Redesigning an antibody Fv against a host attachment protein

The target is a host attachment protein from Pseudomonadota, or possibly one domain of it: MYHGKPIWVLAANAGFAKLWTAASPSADLEEFKVFENPEARLHERDLTSDLPGRAFDSAGEGRHAMEQQVSPKKEIAIRFAQEIARYLIKNRDAMEKLYVAAGPEFLGLLRQSLNGNWDDDRLVEFSKDYTGLDGRALRSRLPDYL

The starting antibody Fv, numbered sequentially along each chain, is: VH: EVQLQESGPSLVKPSQTLSLTCSVTGDSTSIGLWSWIRKFPGNKLEYMGYIIAGGYAVYHPSLKSRISITRDTSKNQYYLQLNSVTTEDTATYYCASGPGDVWGAGTTVTVSS VL: DIVLTQSPATLSVTPGDSVSLSCRASQSVFSQLHWYQQKSHESPRLLIKYASTSVSGIPSRFSGSGSGTDFTLSINSVETEDFGMYFCQQDFDNPITFGGGTKLEIK

Predicted complex (target, then binder):
């Protein structure tokens, strides 16, 4: 009989995330927590302006771009990643191991937000957005022995 | 449609153990998060704890030494056990799916000599 | 523990009024803030999840806003069935906590 802590699995994107547990390394997944990002549901047209910030006085010639500002869409995604990461860090002692699945950009934001609070041997990453999968489908994307 | 119903004694003596059952229909207790919450006289709510996959439970720190939440997936039930009760444990006890998605009807428990 | 402070403690209104109920968290809970209604002799009912997300079966006159530490539940044109207790809840950090409640009563 397995007596260790549950294995945690996160499937996430910039607007939505689910946490699942497996009671043992061979067990099925059980969903237990959802994160929703209400700001990401604000109309995409209101958040899709990707205009760089203005860096110069209009009279200057040959002026080069100043430091790039984070877009509103990116800032919303950063805050969501920080929310998820804070929750994971606070609950680190409840999990044996953490699997994270997210598309490349959001996975990068999550890793940045975890900021070295996680040993690589207890964190496994998949660079894929699995938020649309049910527990059985998600389990089939993971190793047989977690 | 998920439905939850609490059952158990309405009167418990101080120092005894309070034991409650939540019977669930319309969903399986082997999946998701299942909670116990109580409401004190005066409309104060306290989230007592929850149970998730594998029987892993999380408890309110003030109750940690005397609370146990367990389940029997074959009966589709989960349970609250609260040891060493005092009159301060008099409350209406609710079971709930998730952190509070759907609540049971509640059962009032009085702790009195 | 994250303390949720609800204000006012009691709000007396006439049906048809529009009202706002406040919930303030002692530290950021991001958007992990949920609103419940409890009418007399009934169980609590989830109204709004994740600060502003609608719940199926809840009248559209209920809406939520806010993030971080300051949250608002709004009821546009209060109806007689809306009188009762309203609680906020955070599930960002353990223990999960509730606010002290706001009683909505007829003026």
């Amino acid at each position: 009989m397995y007596h260790g802590k549950p294995i945690w699995v996160l499937a996430a994107n910039a607007g939505f995330a689910k946490l699942w547990t497996a009671a043992s390394p061979s067990a099925d997944l059980e969903e237990f927590k959802v994160f929703e990002n209400p700001e990401a549901r604000l109309h995409e047209r209101d958040l899709t302006s990707d205009l760089p910030g203005r860096a110069f006085d209009s009279a200057g010639e040959g002026r080069h771009a100043m430091e790039q500002q984070v877009s509103p869409k990116k800032e919303i995604a950063i805050r969501f990643a920080q929310e998820i990461a804070r929750y994971l860090i606070k609950n680190r002692d409840a999990m044996e191991k953490l699997y994270v699945a997210a598309g490349p950009e959001f996975l990068g934001l999550l890793r940045q937000s975890l900021n070295g609070n996680w040993d690589d041997d207890r964190l496994v990453e998949f660079s894929k957005d699995y938020t649309g999968l049910d527990g059985r489908a998600l389990r089939s994307r993971l190793p047989d022995y977690l | 449609e998920v439905q939850l119903q609490e059952s158990g004694p309405s009167l418990v003596k101080p120092s005894q153990t309070l034991s409650l059952t939540c019977s669930v229909t319309g969903d399986s207790t082997s999946i998701g998060l299942w909670s116990w919450i109580r409401k004190f006289p005066g409309n104060k709510l306290e989230y007592m704890g929850y149970i998730i996959a594998g029987g892993y439970a999380v408890y309110h720190p003030s109750l940690k030494s005397r609370i146990s939440i367990t389940r029997d997936t074959s009966k589709n039930q989960y349970y609250l056990q609260l040891n060493s009760v005092t009159t301060e444990d008099t409350a209406t006890y609710y079971c709930a799916s998730g952190p509070g998605d759907v609540w049971g009807a509640g059962t009032t428990v009085t702790v009195s000599s | 523990d994250i303390v949720l402070t609800q204000s006012p403690a009691t709000l007396s209104v006439t049906p048809g009024d529009s009202v706002s109920l406040s919930c303030r968290a002692s530290q950021s809970v991001f958007s992990q803030l949920h609103w419940y209604q409890q009418k007399s002799h009934e169980s609590p009912r989830l109204l709004i999840k994740y600060a502003s997300t609608s719940v199926s079966g809840i009248p559209s006159r209920f809406s939520g806003s806010g993030s971080g530490t300051d949250f608002t539940l709004s009821i546009n044109s209060v109806e007689t069935e809306d009188f009762g207790m309203y609680f906020c809840q955070q599930d960002f950090d353990n223990p999960i906590t509730f606010g002290g409640g706001t009683k909505l009563e007829i003026k």

No binding was measured, and every structure and outcome here is a computed prediction.

The heavy-chain loops start out against the target's Glu30, Glu31 and Phe32 on a strand, and also reach Pro6 and Ala94. The light-chain loops span target strand residues Lys33, Val34 and Glu36 and a helix bearing Glu83, Arg86 and Lys90. Each mutant is compared with the parent sequence, the best design so far.

Problem 1. What does light-chain Tyr50Phe do in CDR-L2?

Solution. It is predicted to stabilize the complex, and it enters the parent sequence. Tyrosine hydrogen-bonds to the backbone of target Val34 and packs against Val34 and Glu36. Phenylalanine gives up the bond but also reaches target Phe35, so broader ring packing may outweigh the loss.

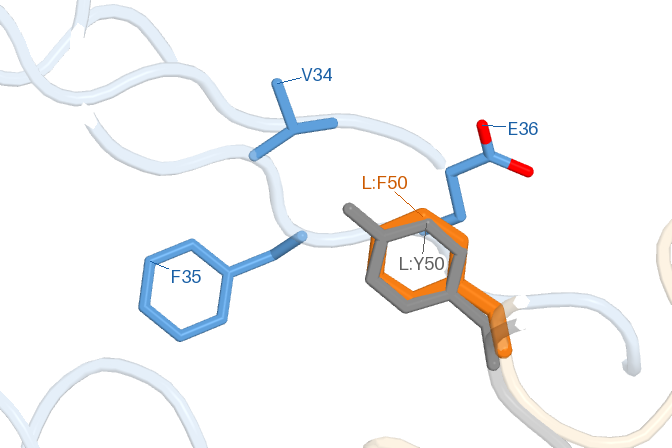
Light-chain Tyr50Phe beside target Val34, Phe35 and Glu36, with the old side chain gray, the new one orange and target residues blue. Each close-up shows one of several predicted models, with close polar atoms joined by dashes; the text goes by what most predictions agree on, which may be fewer bonds.

Problem 2. How does heavy-chain Ile52Asn fare together with light-chain Phe50Leu and Ser52Asp?

Solution. This mutant is computed to be strongly unfavorable and is dropped. In the parent sequence, Ile52 in CDR-H2 grazes target Thr21 and Phe32, Phe50 covers target Val34 to Glu36, and Ser52 in CDR-L2 brushes target Pro38 and Arg41. The mutant cannot be placed reliably. Losing the ring may matter, but no replacement is tested alone.

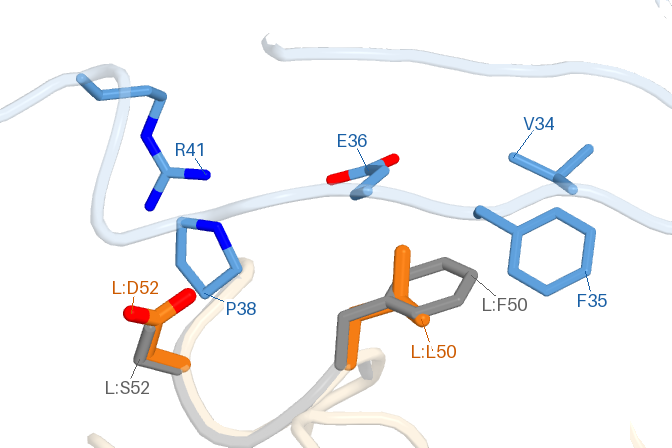
Light-chain Phe50Leu and Ser52Asp, overlaid on the earlier pose, with target Val34, Phe35, Glu36, Pro38 and Arg41.

Problem 3. What follows from light-chain Asp93Ser in CDR-L3?

Solution. It is expected to hurt badly, so aspartate stays. Asp93 packs against target Lys90 and forms a salt bridge with it. Neutral serine cannot supply that charge pairing, which probably explains why no dependable binding arrangement emerges.

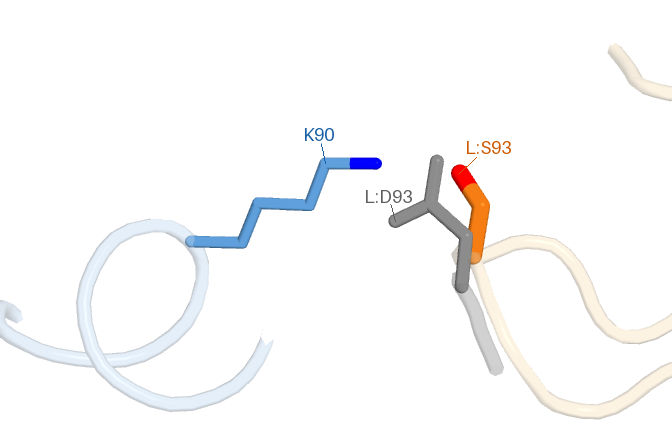
Light-chain Asp93Ser, overlaid on the earlier pose, with target Lys90.

Problem 4. What is the effect of light-chain Lys49Phe in the framework?

Solution. The replacement is predicted to destabilize the complex severely and is rejected. Lys49 only grazes target Glu36, yet the mutant's placement becomes uncertain. Removing a positive charge near that acid may contribute, but so slight a contact hardly explains the loss.

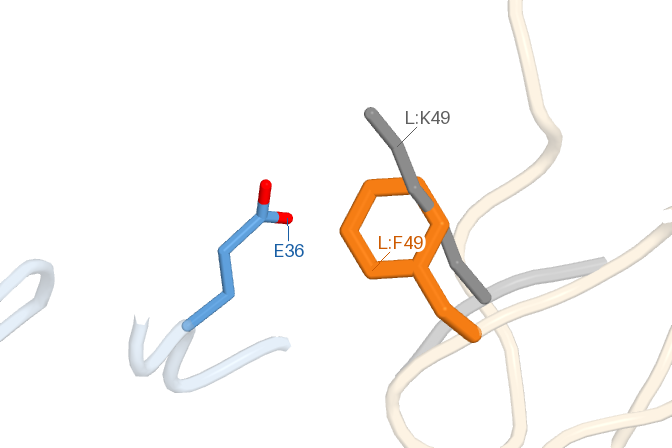
Light-chain Lys49Phe, overlaid on the earlier pose, with target Glu36.

Problem 5. What happens when heavy-chain Tyr56Leu joins light-chain Gln32Arg and Ser52Val?

Solution. The combination is computed to be highly unfavorable and is set aside. Tyr56 in CDR-H2 rests on target Ala94, while Ser52 has only its glancing contacts. Gln32 in CDR-L1 hydrogen-bonds to target Lys33 and Glu83 and packs against Phe35. Arginine might crowd this site or repel Lys33, but with three replacements and no trustworthy pose, the cause is unresolved.

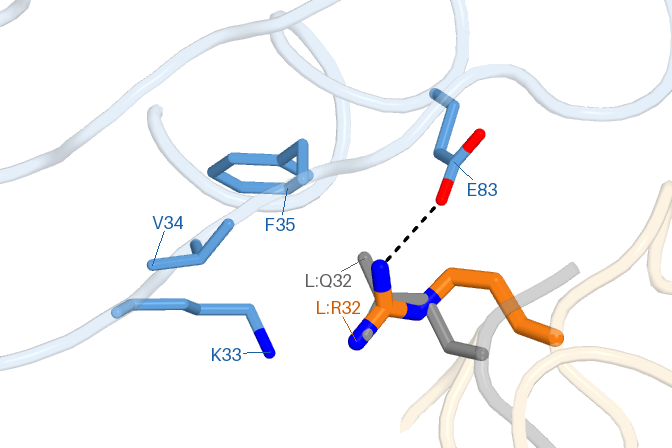
Light-chain Gln32Arg with target Lys33, Val34, Phe35 and Glu83.

Problem 6. How does heavy-chain Ile31Lys fare in CDR-H1?

Solution. It is expected to help, and the parent sequence takes it up. Both side chains pack against target Glu30. Lysine may suit this acidic neighbor, although no salt bridge appears. Heavy-chain Leu33 also gains packing against target Phe32, and Ile52 against target Thr21.

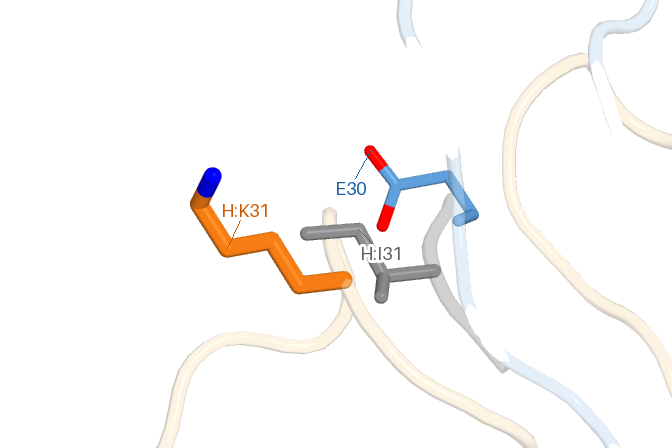
Heavy-chain Ile31Lys with target Glu30.

Problem 7. What does light-chain Phe92Val do in CDR-L3?

Solution. Valine is predicted to destabilize the complex and is not kept. Phenylalanine packs against Glu83 and Arg86 on the target helix, whereas valine only skims these and Tyr87, suggesting it is too short. Light-chain Gln32 gains packing on target Glu83, but heavy-chain Ile52 loses it on target Thr21.

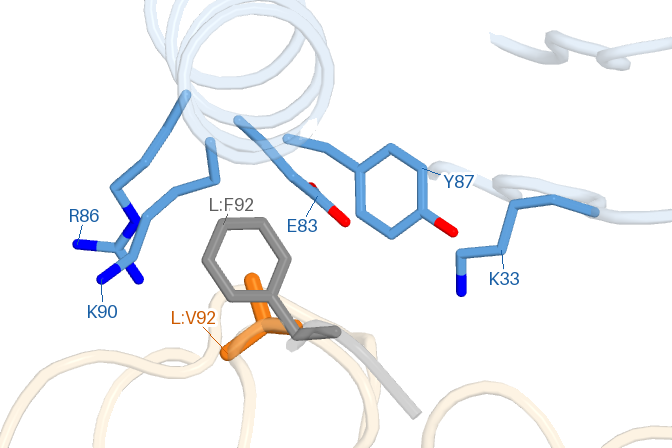
Light-chain Phe92Val with target Lys33, Glu83, Arg86, Tyr87 and Lys90.

Problem 8. What about light-chain Phe92Leu?

Solution. This is computed to be roughly neutral, so Phe92 remains. Leucine still packs against target Arg86, though no longer Glu83. Light-chain Gln27 and the Ser28 backbone gain hydrogen bonds to Arg86, and Gln32 packs against Glu83. These gains may offset the missing ring.

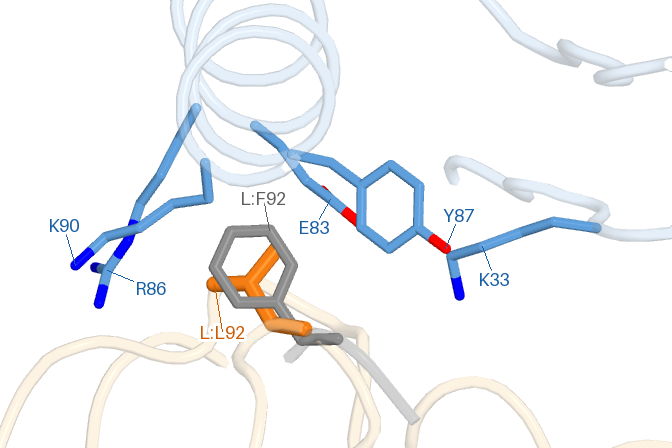
Light-chain Phe92Leu with target Lys33, Glu83, Arg86, Tyr87 and Lys90.

Problem 9. What comes of combining light-chain Gln32Ser, Phe50Tyr and Phe92Leu?

Solution. Together they are predicted to stabilize the complex greatly, and all three enter the parent sequence. Ser32 gives up glutamine's contacts with target Lys33 and Phe35 but hydrogen-bonds to Glu83 through both backbone and side chain. Tyr50 regains its bond to the target Val34 backbone while keeping the ring's broader packing. Leu92 packs against target Glu83, Arg86 and Tyr87.

Light-chain Gln27 and Ser28 again bond to target Arg86, and Phe30 reaches target Arg79. Smaller side chains may let the loops settle against the helix. Neither Tyr50 nor Leu92 offered an advantage earlier, but serine is never tested alone, so the credit belongs to the combination.

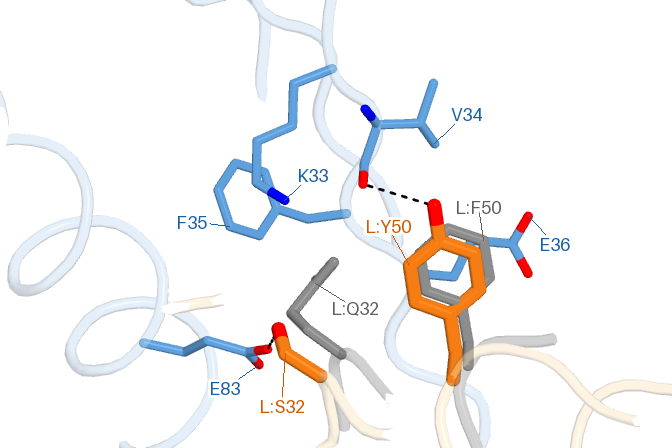
Light-chain Phe50Tyr and Gln32Ser with target Lys33, Val34, Phe35, Glu36 and Glu83.

Problem 10. How do light-chain Phe30Asp, Lys49Arg and Leu92Phe fare together?

Solution. They are expected to hurt greatly, and none is retained. Phe30 in CDR-L1 lies against target Arg79, Gln82 and Glu83, Leu92 covers the adjoining helix surface, and Lys49 grazes target Glu36. No reliable pose is found for the mutant. Aspartate would remove a ring and put negative charge near Glu83, a plausible but unisolated cause.

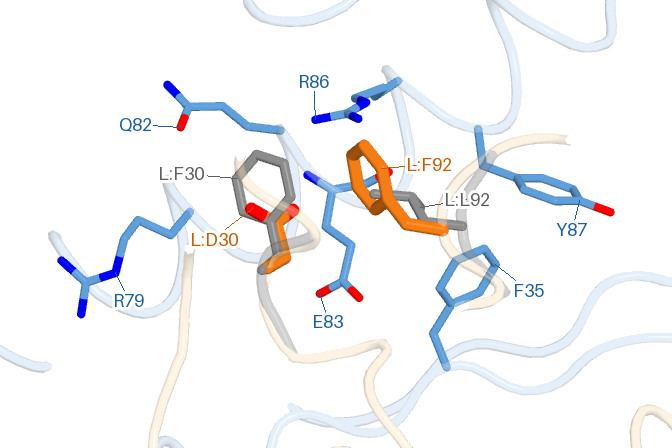
Light-chain Leu92Phe and Phe30Asp, overlaid on the earlier pose, with target Phe35, Arg79, Gln82, Glu83, Arg86 and Tyr87.

Problem 11. What is the effect of light-chain Asp93Trp?

Solution. Tryptophan is computed to be very unfavorable and is discarded. Asp93 now forms salt bridges with target Arg86 and Lys90, whereas tryptophan merely packs against them. Light-chain Gln27 and Ser28 lose their bonds to Arg86, and the Asp91 backbone loses its bond to target Lys33, although light-chain Lys49 gains a salt bridge with target Glu36. Taken with the serine result, this suggests that the negative charge matters.

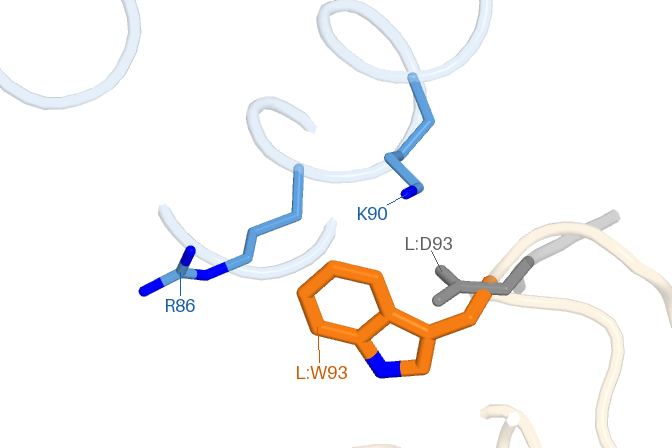
Light-chain Asp93Trp with target Arg86 and Lys90.

Problem 12. What does light-chain Val29Asn do in CDR-L1?

Solution. It is predicted to destabilize the complex, so valine stays. Both residues make only marginal contact with target Glu83, leaving the result unexplained by the interface. Valine may support the loop's shape.

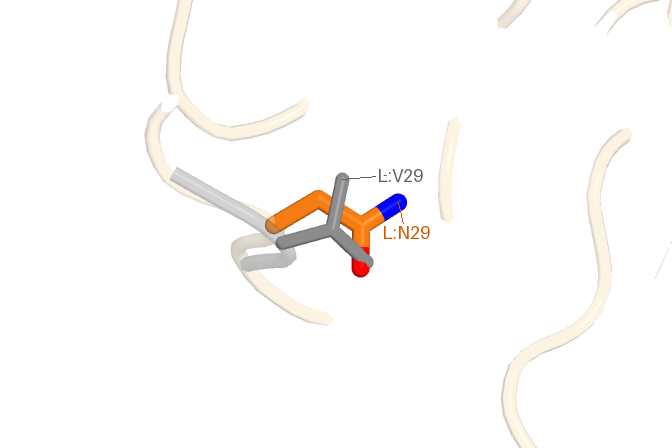
Light-chain Val29Asn, with no target residue close enough to be drawn.

Problem 13. What follows from heavy-chain Ala53Asn in CDR-H2?

Solution. It is expected to make little difference and is not adopted. Asparagine keeps alanine's packing against target Glu30 and adds hydrogen bonds to the backbone and side chain of target Thr21. These may only repay the cost of displacing water.

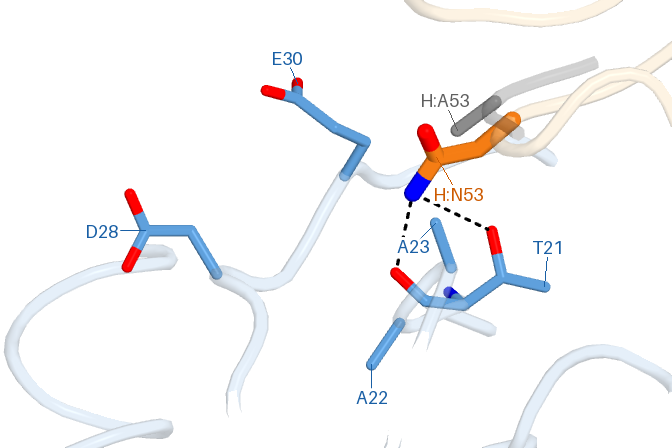
Heavy-chain Ala53Asn with target Thr21, Ala22, Ala23, Asp28 and Glu30.

Problem 14. How does light-chain Ser28Ala fare in CDR-L1?

Solution. The effect is computed to be about neutral, and the parent sequence stands. Both residues hydrogen-bond to target Arg86 through their backbone, so the hydroxyl appears dispensable.

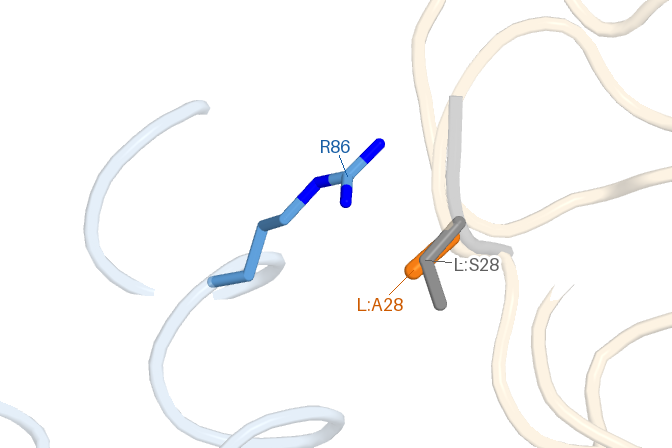
Light-chain Ser28Ala with target Arg86.

The best design overall comes from Problem 9 and carries heavy-chain Ile31Lys with light-chain Gln32Ser and Phe92Leu. Its modelled interface is confident, and it is computed to be far more favorable than the start.

Its sequence is: VH: EVQLQESGPSLVKPSQTLSLTCSVTGDSTSKGLWSWIRKFPGNKLEYMGYIIAGGYAVYHPSLKSRISITRDTSKNQYYLQLNSVTTEDTATYYCASGPGDVWGAGTTVTVSS VL: DIVLTQSPATLSVTPGDSVSLSCRASQSVFSSLHWYQQKSHESPRLLIKYASTSVSGIPSRFSGSGSGTDFTLSINSVETEDFGMYFCQQDLDNPITFGGGTKLEIK

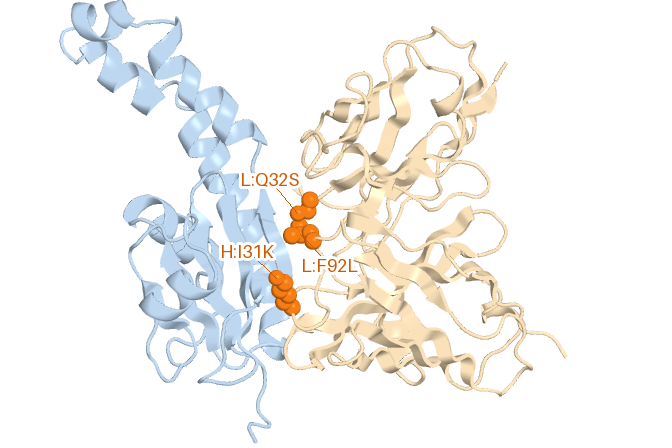
The final complex, with the target pale blue, the binder pale orange and side chains that differ from the start as orange spheres.

Against this target, the predictions favor light-chain acids facing basic residues: Asp93 at target Arg86 and Lys90, and, though never varied, Asp91 at target Lys33. They favor an aromatic ring at light-chain 50 over target Val34 to Glu36. Along the helix, the preferred light-chain set combines a small hydrogen-bonding Ser32 at target Glu83 with hydrophobic Phe30 and Leu92, plus bonds from Gln27 and the Ser28 backbone to target Arg86.

The heavy-chain loops supply packing around target Glu30, Phe32 and Ala94, with lysine preferred over isoleucine at heavy-chain 31. In the light chain, the predictions argue against removing the charge at 93, shrinking 92 to valine, making Val29 polar or replacing Lys49 with phenylalanine.